Student: How does a minibinder grip an exposed strand edge, where backbone groups need hydrogen-bond partners and polar side chains mingle with greasy ones? That is the problem on this nuclear transport factor 2 family protein from Flavobacteriaceae.

Target: MQASESITYKDVVNAEHAITNAMKSGDVKQLDLLLHEDLLFNISGGHTITKDMDLETYREGKIKLYDITMIDQQINIIEDTAVVATTLEMKGSYLEQSFEGTFKIIRVWKYINNKFKVIAGSSTQM

Starting binder: MDFKERLKRLLKKYGPDNAEFYDEEDLSSIYFESGRRLYIINLNVDKKTILKVLKRYLAEIKRKR

Here is the predicted structure of the unmutated complex.
Amino acid sequence: MQASESITYKDVVNAEHAITNAMKSGDVKQLDLLLHEDLLFNISGGHTITKDMDLETYREGKIKLYDITMIDQQINIIEDTAVVATTLEMKGSYLEQSFEGTFKIIRVWKYINNKFKVIAGSSTQM
Amino acid sequence: MDFKERLKRLLKKYGPDNAEFYDEEDLSSIYFESGRRLYIINLNVDKKTILKVLKRYLAEIKRKR
Repeated sequence: MQASESITYKDVVNAEHAITNAMKSGDVKQLDLLLHEDLLFNISGGHTITKDMDLETYREGKIKLYDITMIDQQINIIEDTAVVATTLEMKGSYLEQSFEGTFKIIRVWKYINNKFKVIAGSSTQM
Repeated sequence: MDFKERLKRLLKKYGPDNAEFYDEEDLSSIYFESGRRLYIINLNVDKKTILKVLKRYLAEIKRKR
């Protein structure tokens, strides 16, 4: 019986904490573990980025996130997939230009080969 | 009556009866579930934001019923 293979809300909350902490610390190794190789992520401005593009912004110090505050969150679990809608307030810099704003973010997490990874997402600045 | 008690009363009157409050170090939040969706609201932000989010979520839940 495979009852213990179901993902739980706690698993999703823990994953969201892990990725948020990795973003705040610029922990590229942890981000590499949390992002699926075939990730597609839409960012504000209408651009789609891949996992490698995302990791490279952290590796090269192009993005620094000083503060990330979750305001509210909604989580749907659909079999091996979790869809997370989050409102975040973020402060940081991109290409040495400071920003501060409220963002609505979707992340889609999928449980694959005993690992929970982000396979898709979107970020919209409000 | 403190702010958390006011939130509990709003949830009892208008929301699902499964709301829980979590305090982990410096993080406080409300969790409640409706229609296979978990809703989470951070309580460490300003009270106006908390009420705005809660009212929006409760309205969303009402529309789906």

Tutor: The binder's third strand pairs with the target's backbone at Ile71, Gln73 and Ile75. Its second helix lies against target Asp72 and Gln74, while other residues meet Tyr9 on a target helix. All structures and binding changes here are computational predictions, with nothing measured.

Student: With that design as the baseline, what do Glu33Asp and Arg37Glu do together?

Tutor: They give a large predicted loss. The shorter Asp33 gives up the hydrogen bond to target Tyr9 and hardly reaches it. Glu37 bonds to target Gln74 and Tyr9 but loses arginine's bond to Asn76. Either substitution could be responsible.

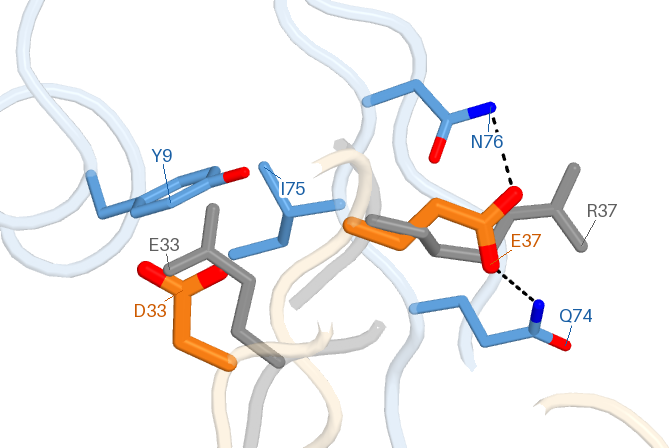
Arg37Glu and Glu33Asp near target Tyr9, Gln74 and Asn76, with old side chains gray, new ones orange and target residues blue. In every panel, a dashed line is a polar contact in that particular model; the text goes by what most predictions agree on, which may be fewer bonds.

Student: What about Ile40Lys with Tyr57Thr?

Tutor: The pair is predicted to be deleterious. Lys40 keeps the strand pairing and adds contacts with target His17 and Met70. On the binder's helix, though, Thr57 loses tyrosine's hold on Asp72, Gln73 and Gln74, which may outweigh those additions.

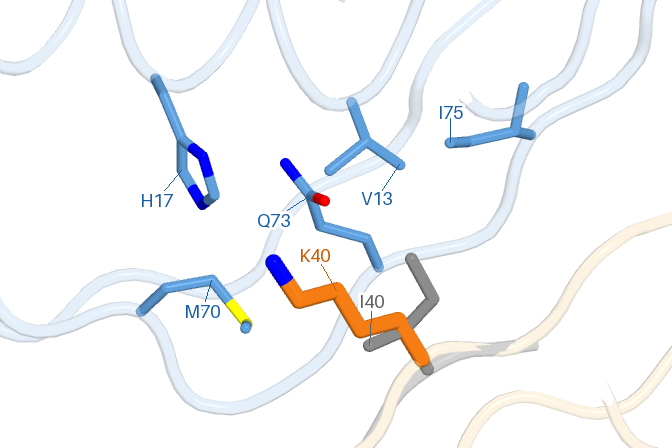
Ile40Lys with target His17, Met70 and Gln73.

Student: And Glu25His?

Tutor: That is a predicted gain, and it becomes the baseline. Glu25, in a binder loop, has no stable contact with the target, whereas histidine rests against target His17. Its ring probably extends the interface along the target's helix.

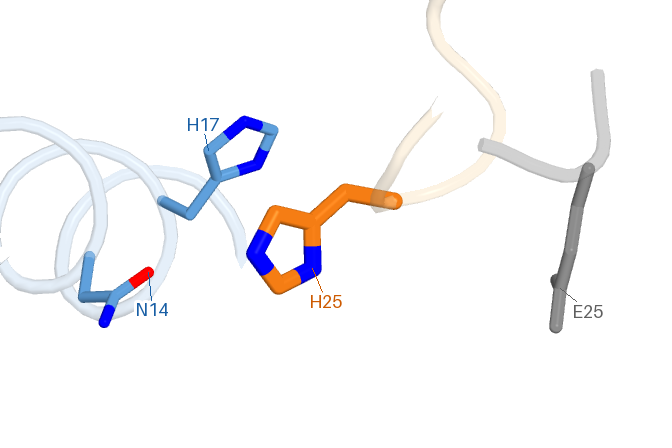
Glu25His near target Asn14 and His17, with the old binder laid onto the new pose.

Student: How does Tyr57His compare with this baseline?

Tutor: It is predicted to be neutral, so tyrosine stays. Histidine still hydrogen-bonds to target Asp72 and lies against Gln74, though the bond to Gln73's backbone goes. A smaller ring seems adequate.

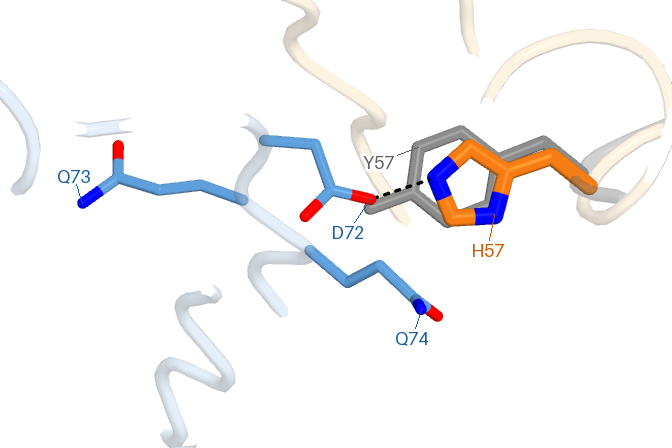
Tyr57His with target Asp72, Gln73 and Gln74.

Student: And a larger ring, Tyr57Trp?

Tutor: A predicted loss. Tryptophan covers target Asp72 and Gln74 without tyrosine's hydrogen bonds, and binder His25 leaves target His17. The extra bulk may shift how the binder sits.

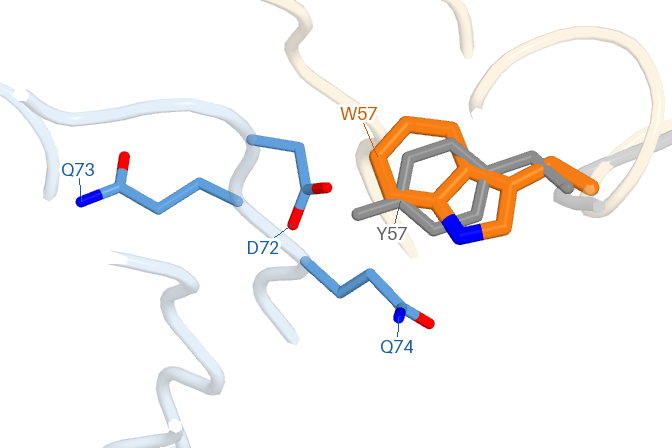
Tyr57Trp with target Asp72, Gln73 and Gln74.

Student: What happens with Glu24Thr and Glu60Tyr?

Tutor: This variant is predicted to be deleterious. In the binder's first strand, position 24 loses a glancing contact with target Asn14, while Tyr60 on the helix settles against Gln74. His25 again parts from His17, which may matter, but neither substitution is isolated.

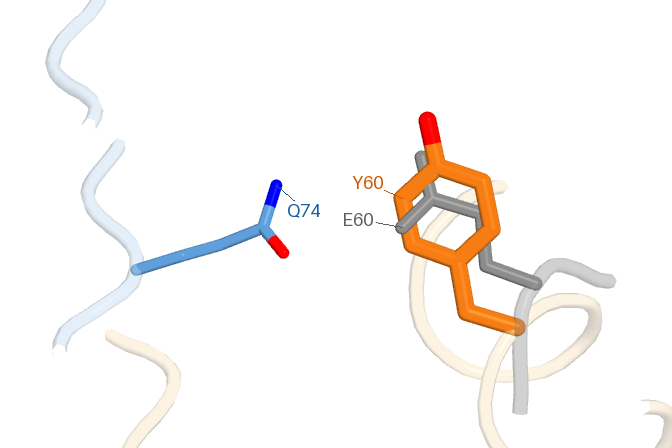
Glu60Tyr beside target Gln74.

Student: Tyr22Val with Val45Leu?

Tutor: Together they bring a predicted gain, and both join His25 in the baseline. Neither residue at strand position 22 holds a target contact. In the loop, Val45 only grazes target Ile71, while the longer leucine nestles against it. That hydrophobic contact is a plausible cause, though Val22 could contribute indirectly.

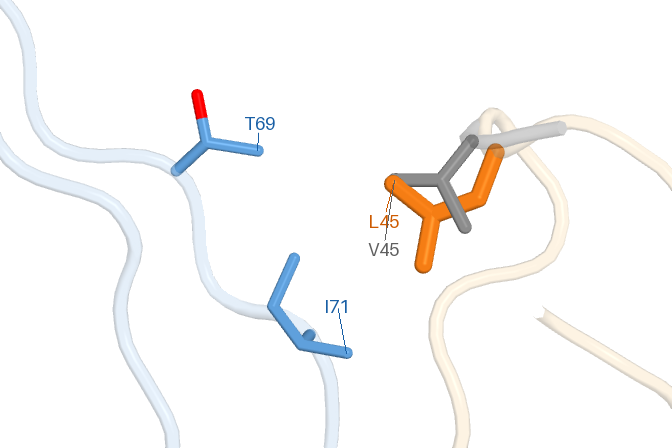
Val45Leu with target Thr69 and Ile71.

Student: What does Leu38Tyr do?

Tutor: It is predicted to be strongly deleterious. Leu38, on the pairing strand, fits against target Tyr9 and Ile75. Tyrosine keeps those contacts and adds Ile77, but binder Glu33 and Arg36 both lose Tyr9, which binder Tyr31 now touches. The ring apparently disturbs the arrangement around Tyr9.

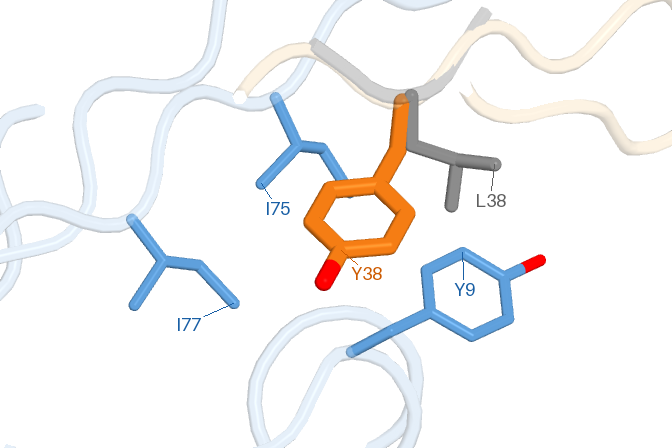
Leu38Tyr with target Tyr9, Ile75 and Ile77.

Student: And Glu33Met, on the binder's second strand?

Tutor: The prediction is neutral, and Glu33 remains. Methionine still lies against target Tyr9 without the hydrogen bond. Given the earlier variant with aspartate, reach may matter more here than charge.

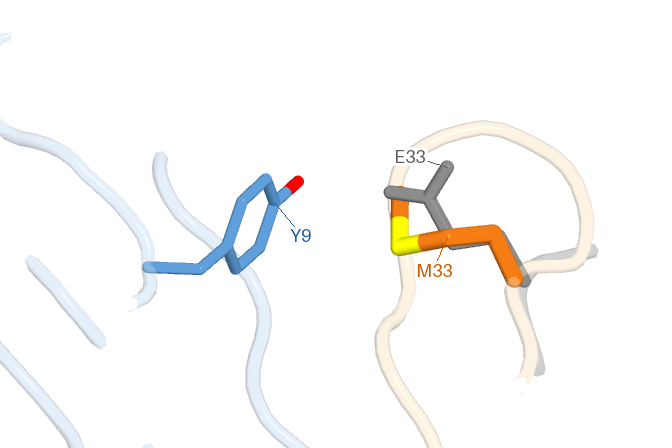
Glu33Met beside target Tyr9.

Student: How about Thr49Arg with Tyr57Phe?

Tutor: No real change is predicted, so neither is kept. Thr49, on the binder's helix, only brushes target Ile71; arginine leans on it and forms a salt bridge with Glu89. Phe57 retains contact with Asp72 and Gln74 but has no hydroxyl for bonding to Asp72.

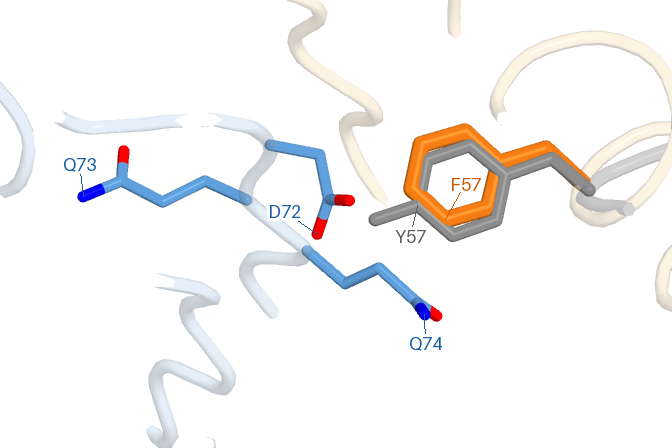
Tyr57Phe with target Asp72, Gln73 and Gln74.

Student: What does Thr49Arg do alone?

Tutor: It too is predicted to be neutral. The Ile71 contact and Glu89 salt bridge reappear, while binder Glu33 loses its bond to Tyr9. Perhaps the bridge barely repays the cost of drawing charged groups away from water.

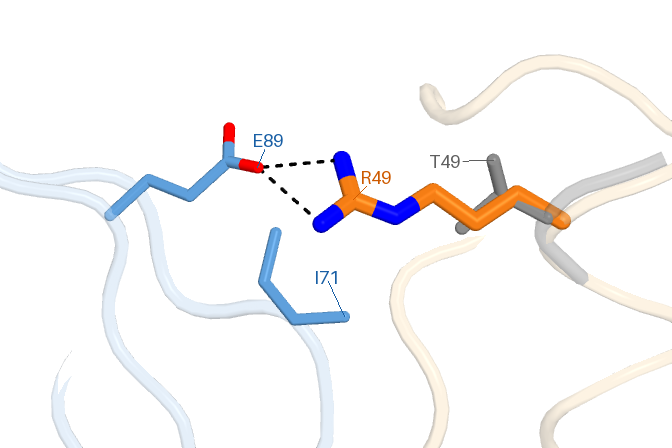
Thr49Arg with target Ile71 and Glu89.

Student: What about Arg37Ala and Leu38Gln?

Tutor: A large loss is predicted. Alanine cannot make arginine's hydrogen bonds to target Gln74 and Asn76. Polar Gln38 keeps the backbone pairing but loses leucine's packing against Tyr9 and Ile75, and binder Glu33 and Arg36 release Tyr9. Backbone pairing alone seems insufficient.

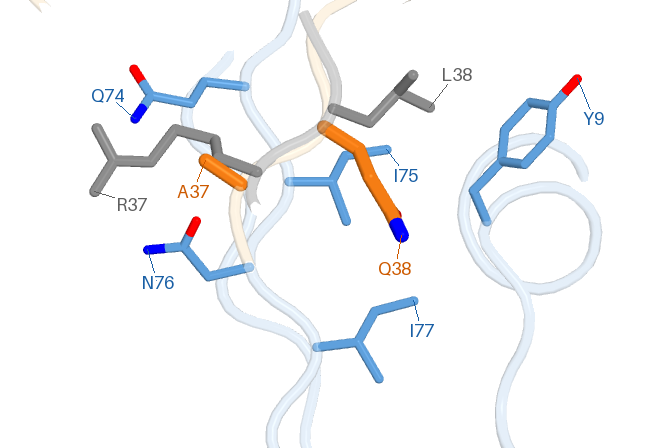
Arg37Ala and Leu38Gln near target Tyr9, Gln74, Ile75 and Asn76.

Student: And Arg37Lys with Tyr57Asn?

Tutor: That combination is a predicted loss. Lysine preserves the charge and the bond to target Gln74, but not the bond to Asn76. Asn57 only skims Asp72 and Gln74, which the ring covers. A new bond from binder Glu60 to Gln74 apparently doesn't compensate.

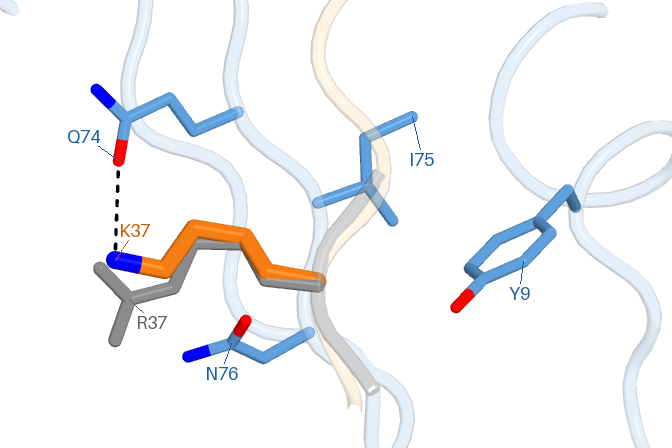
Arg37Lys with target Gln74 and Asn76.

Student: How does Leu38Ile fare?

Tutor: It is predicted to be deleterious. Isoleucine still touches target Tyr9 and pairs with Ile75's backbone, but loses the packing against Ile75. Binder Glu33 and Arg36 again let go of Tyr9. Since the two residues are isomers, the site seems sensitive to where the side chain branches.

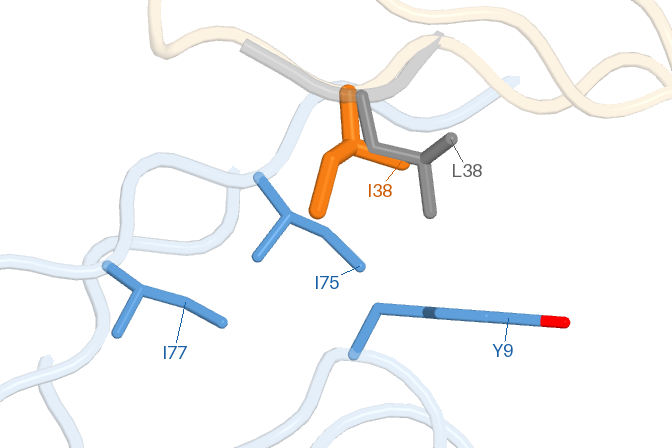
Leu38Ile with target Tyr9, Ile75 and Ile77.

Student: Arg37Lys with Ile40Leu?

Tutor: The result is a large predicted loss. Lys37 again lacks the bond to target Asn76, while Leu40 keeps its pairing with Gln73 and adds contact with Met70. These modest contact changes don't explain the size of the drop.

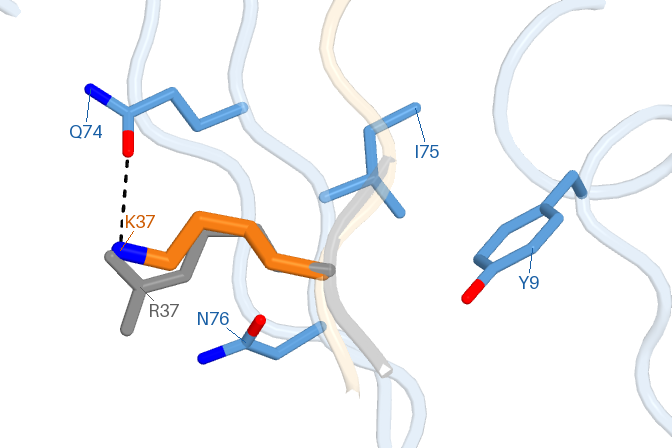
Arg37Lys with target Gln74 and Asn76.

Student: And Tyr57Phe by itself?

Tutor: It is predicted to be neutral. The ring stays against target Asp72 and Gln74 without the hydrogen bond, so that bond looks dispensable. Taken with histidine and tryptophan, this suggests that ring size matters more.

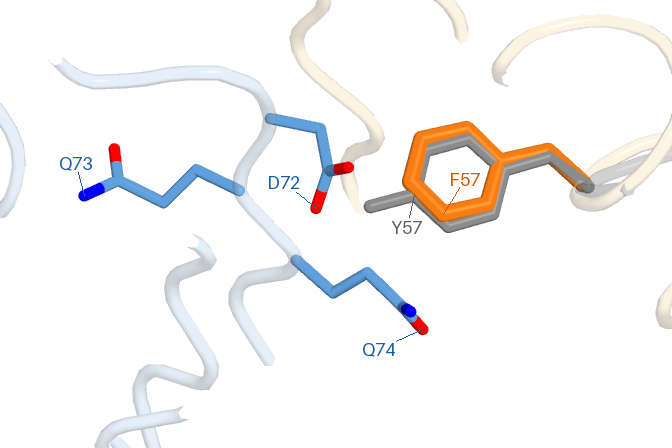
Tyr57Phe with target Asp72, Gln73 and Gln74.

Student: What about Leu38Tyr with Leu45Trp?

Tutor: They are predicted to be strongly deleterious. Trp45 spreads beyond target Ile71 to Thr69 and Glu89, but Tyr38 brings the same rearrangement around Tyr9 as before. Leu38Tyr alone gives a large predicted loss, so tryptophan's own effect is unclear.

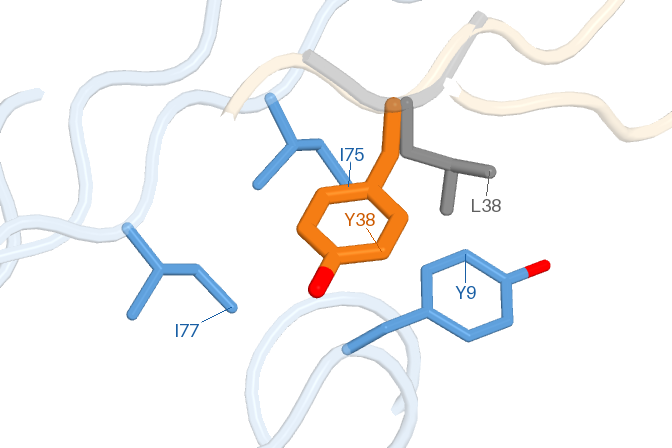
Leu38Tyr with target Tyr9, Ile75 and Ile77.

Student: Which design comes out best overall?

Tutor: The one carrying Tyr22Val, Glu25His and Val45Leu, a predicted gain over the start. In its confidently modelled interface, His25 also hydrogen-bonds to target Asn14.

Final binder: MDFKERLKRLLKKYGPDNAEFVDEHDLSSIYFESGRRLYIINLNLDKKTILKVLKRYLAEIKRKR

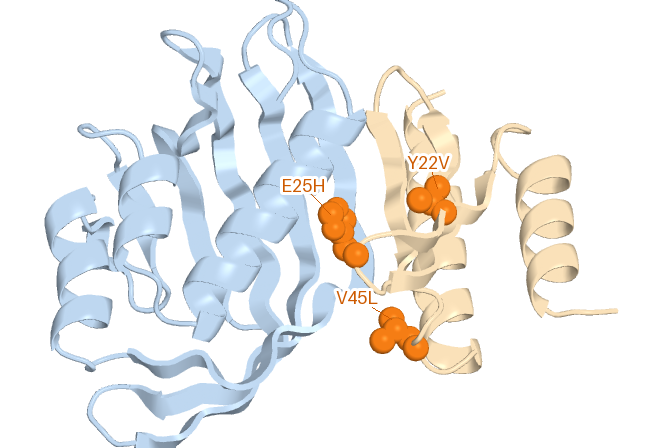
The final complex, with the target pale blue, the binder pale orange and side chains that differ from the start as orange spheres.

Student: So what does this target want from a binder?

Tutor: The predictions favor a strand in which binder Leu38, Ile40 and Asn42 pair with target Ile75, Gln73 and Ile71. Leucine's shape suits position 38, between Tyr9 and Ile75. Arginine at 37 reaches both Gln74 and Asn76, and every variant replacing it is a predicted loss, though each carries a second substitution.

Around that strand, they favor a modest aromatic ring at 57 over target Asp72 and Gln74, histidine at 25 against His17, and probably leucine at 45 against Ile71 and a long side chain at 33 beside Tyr9. They argue against tyrosine or isoleucine at 38, tryptophan at 57 and, less certainly, short polar residues at either position. Above all, they disfavor adding contacts at the expense of the fit around target Tyr9.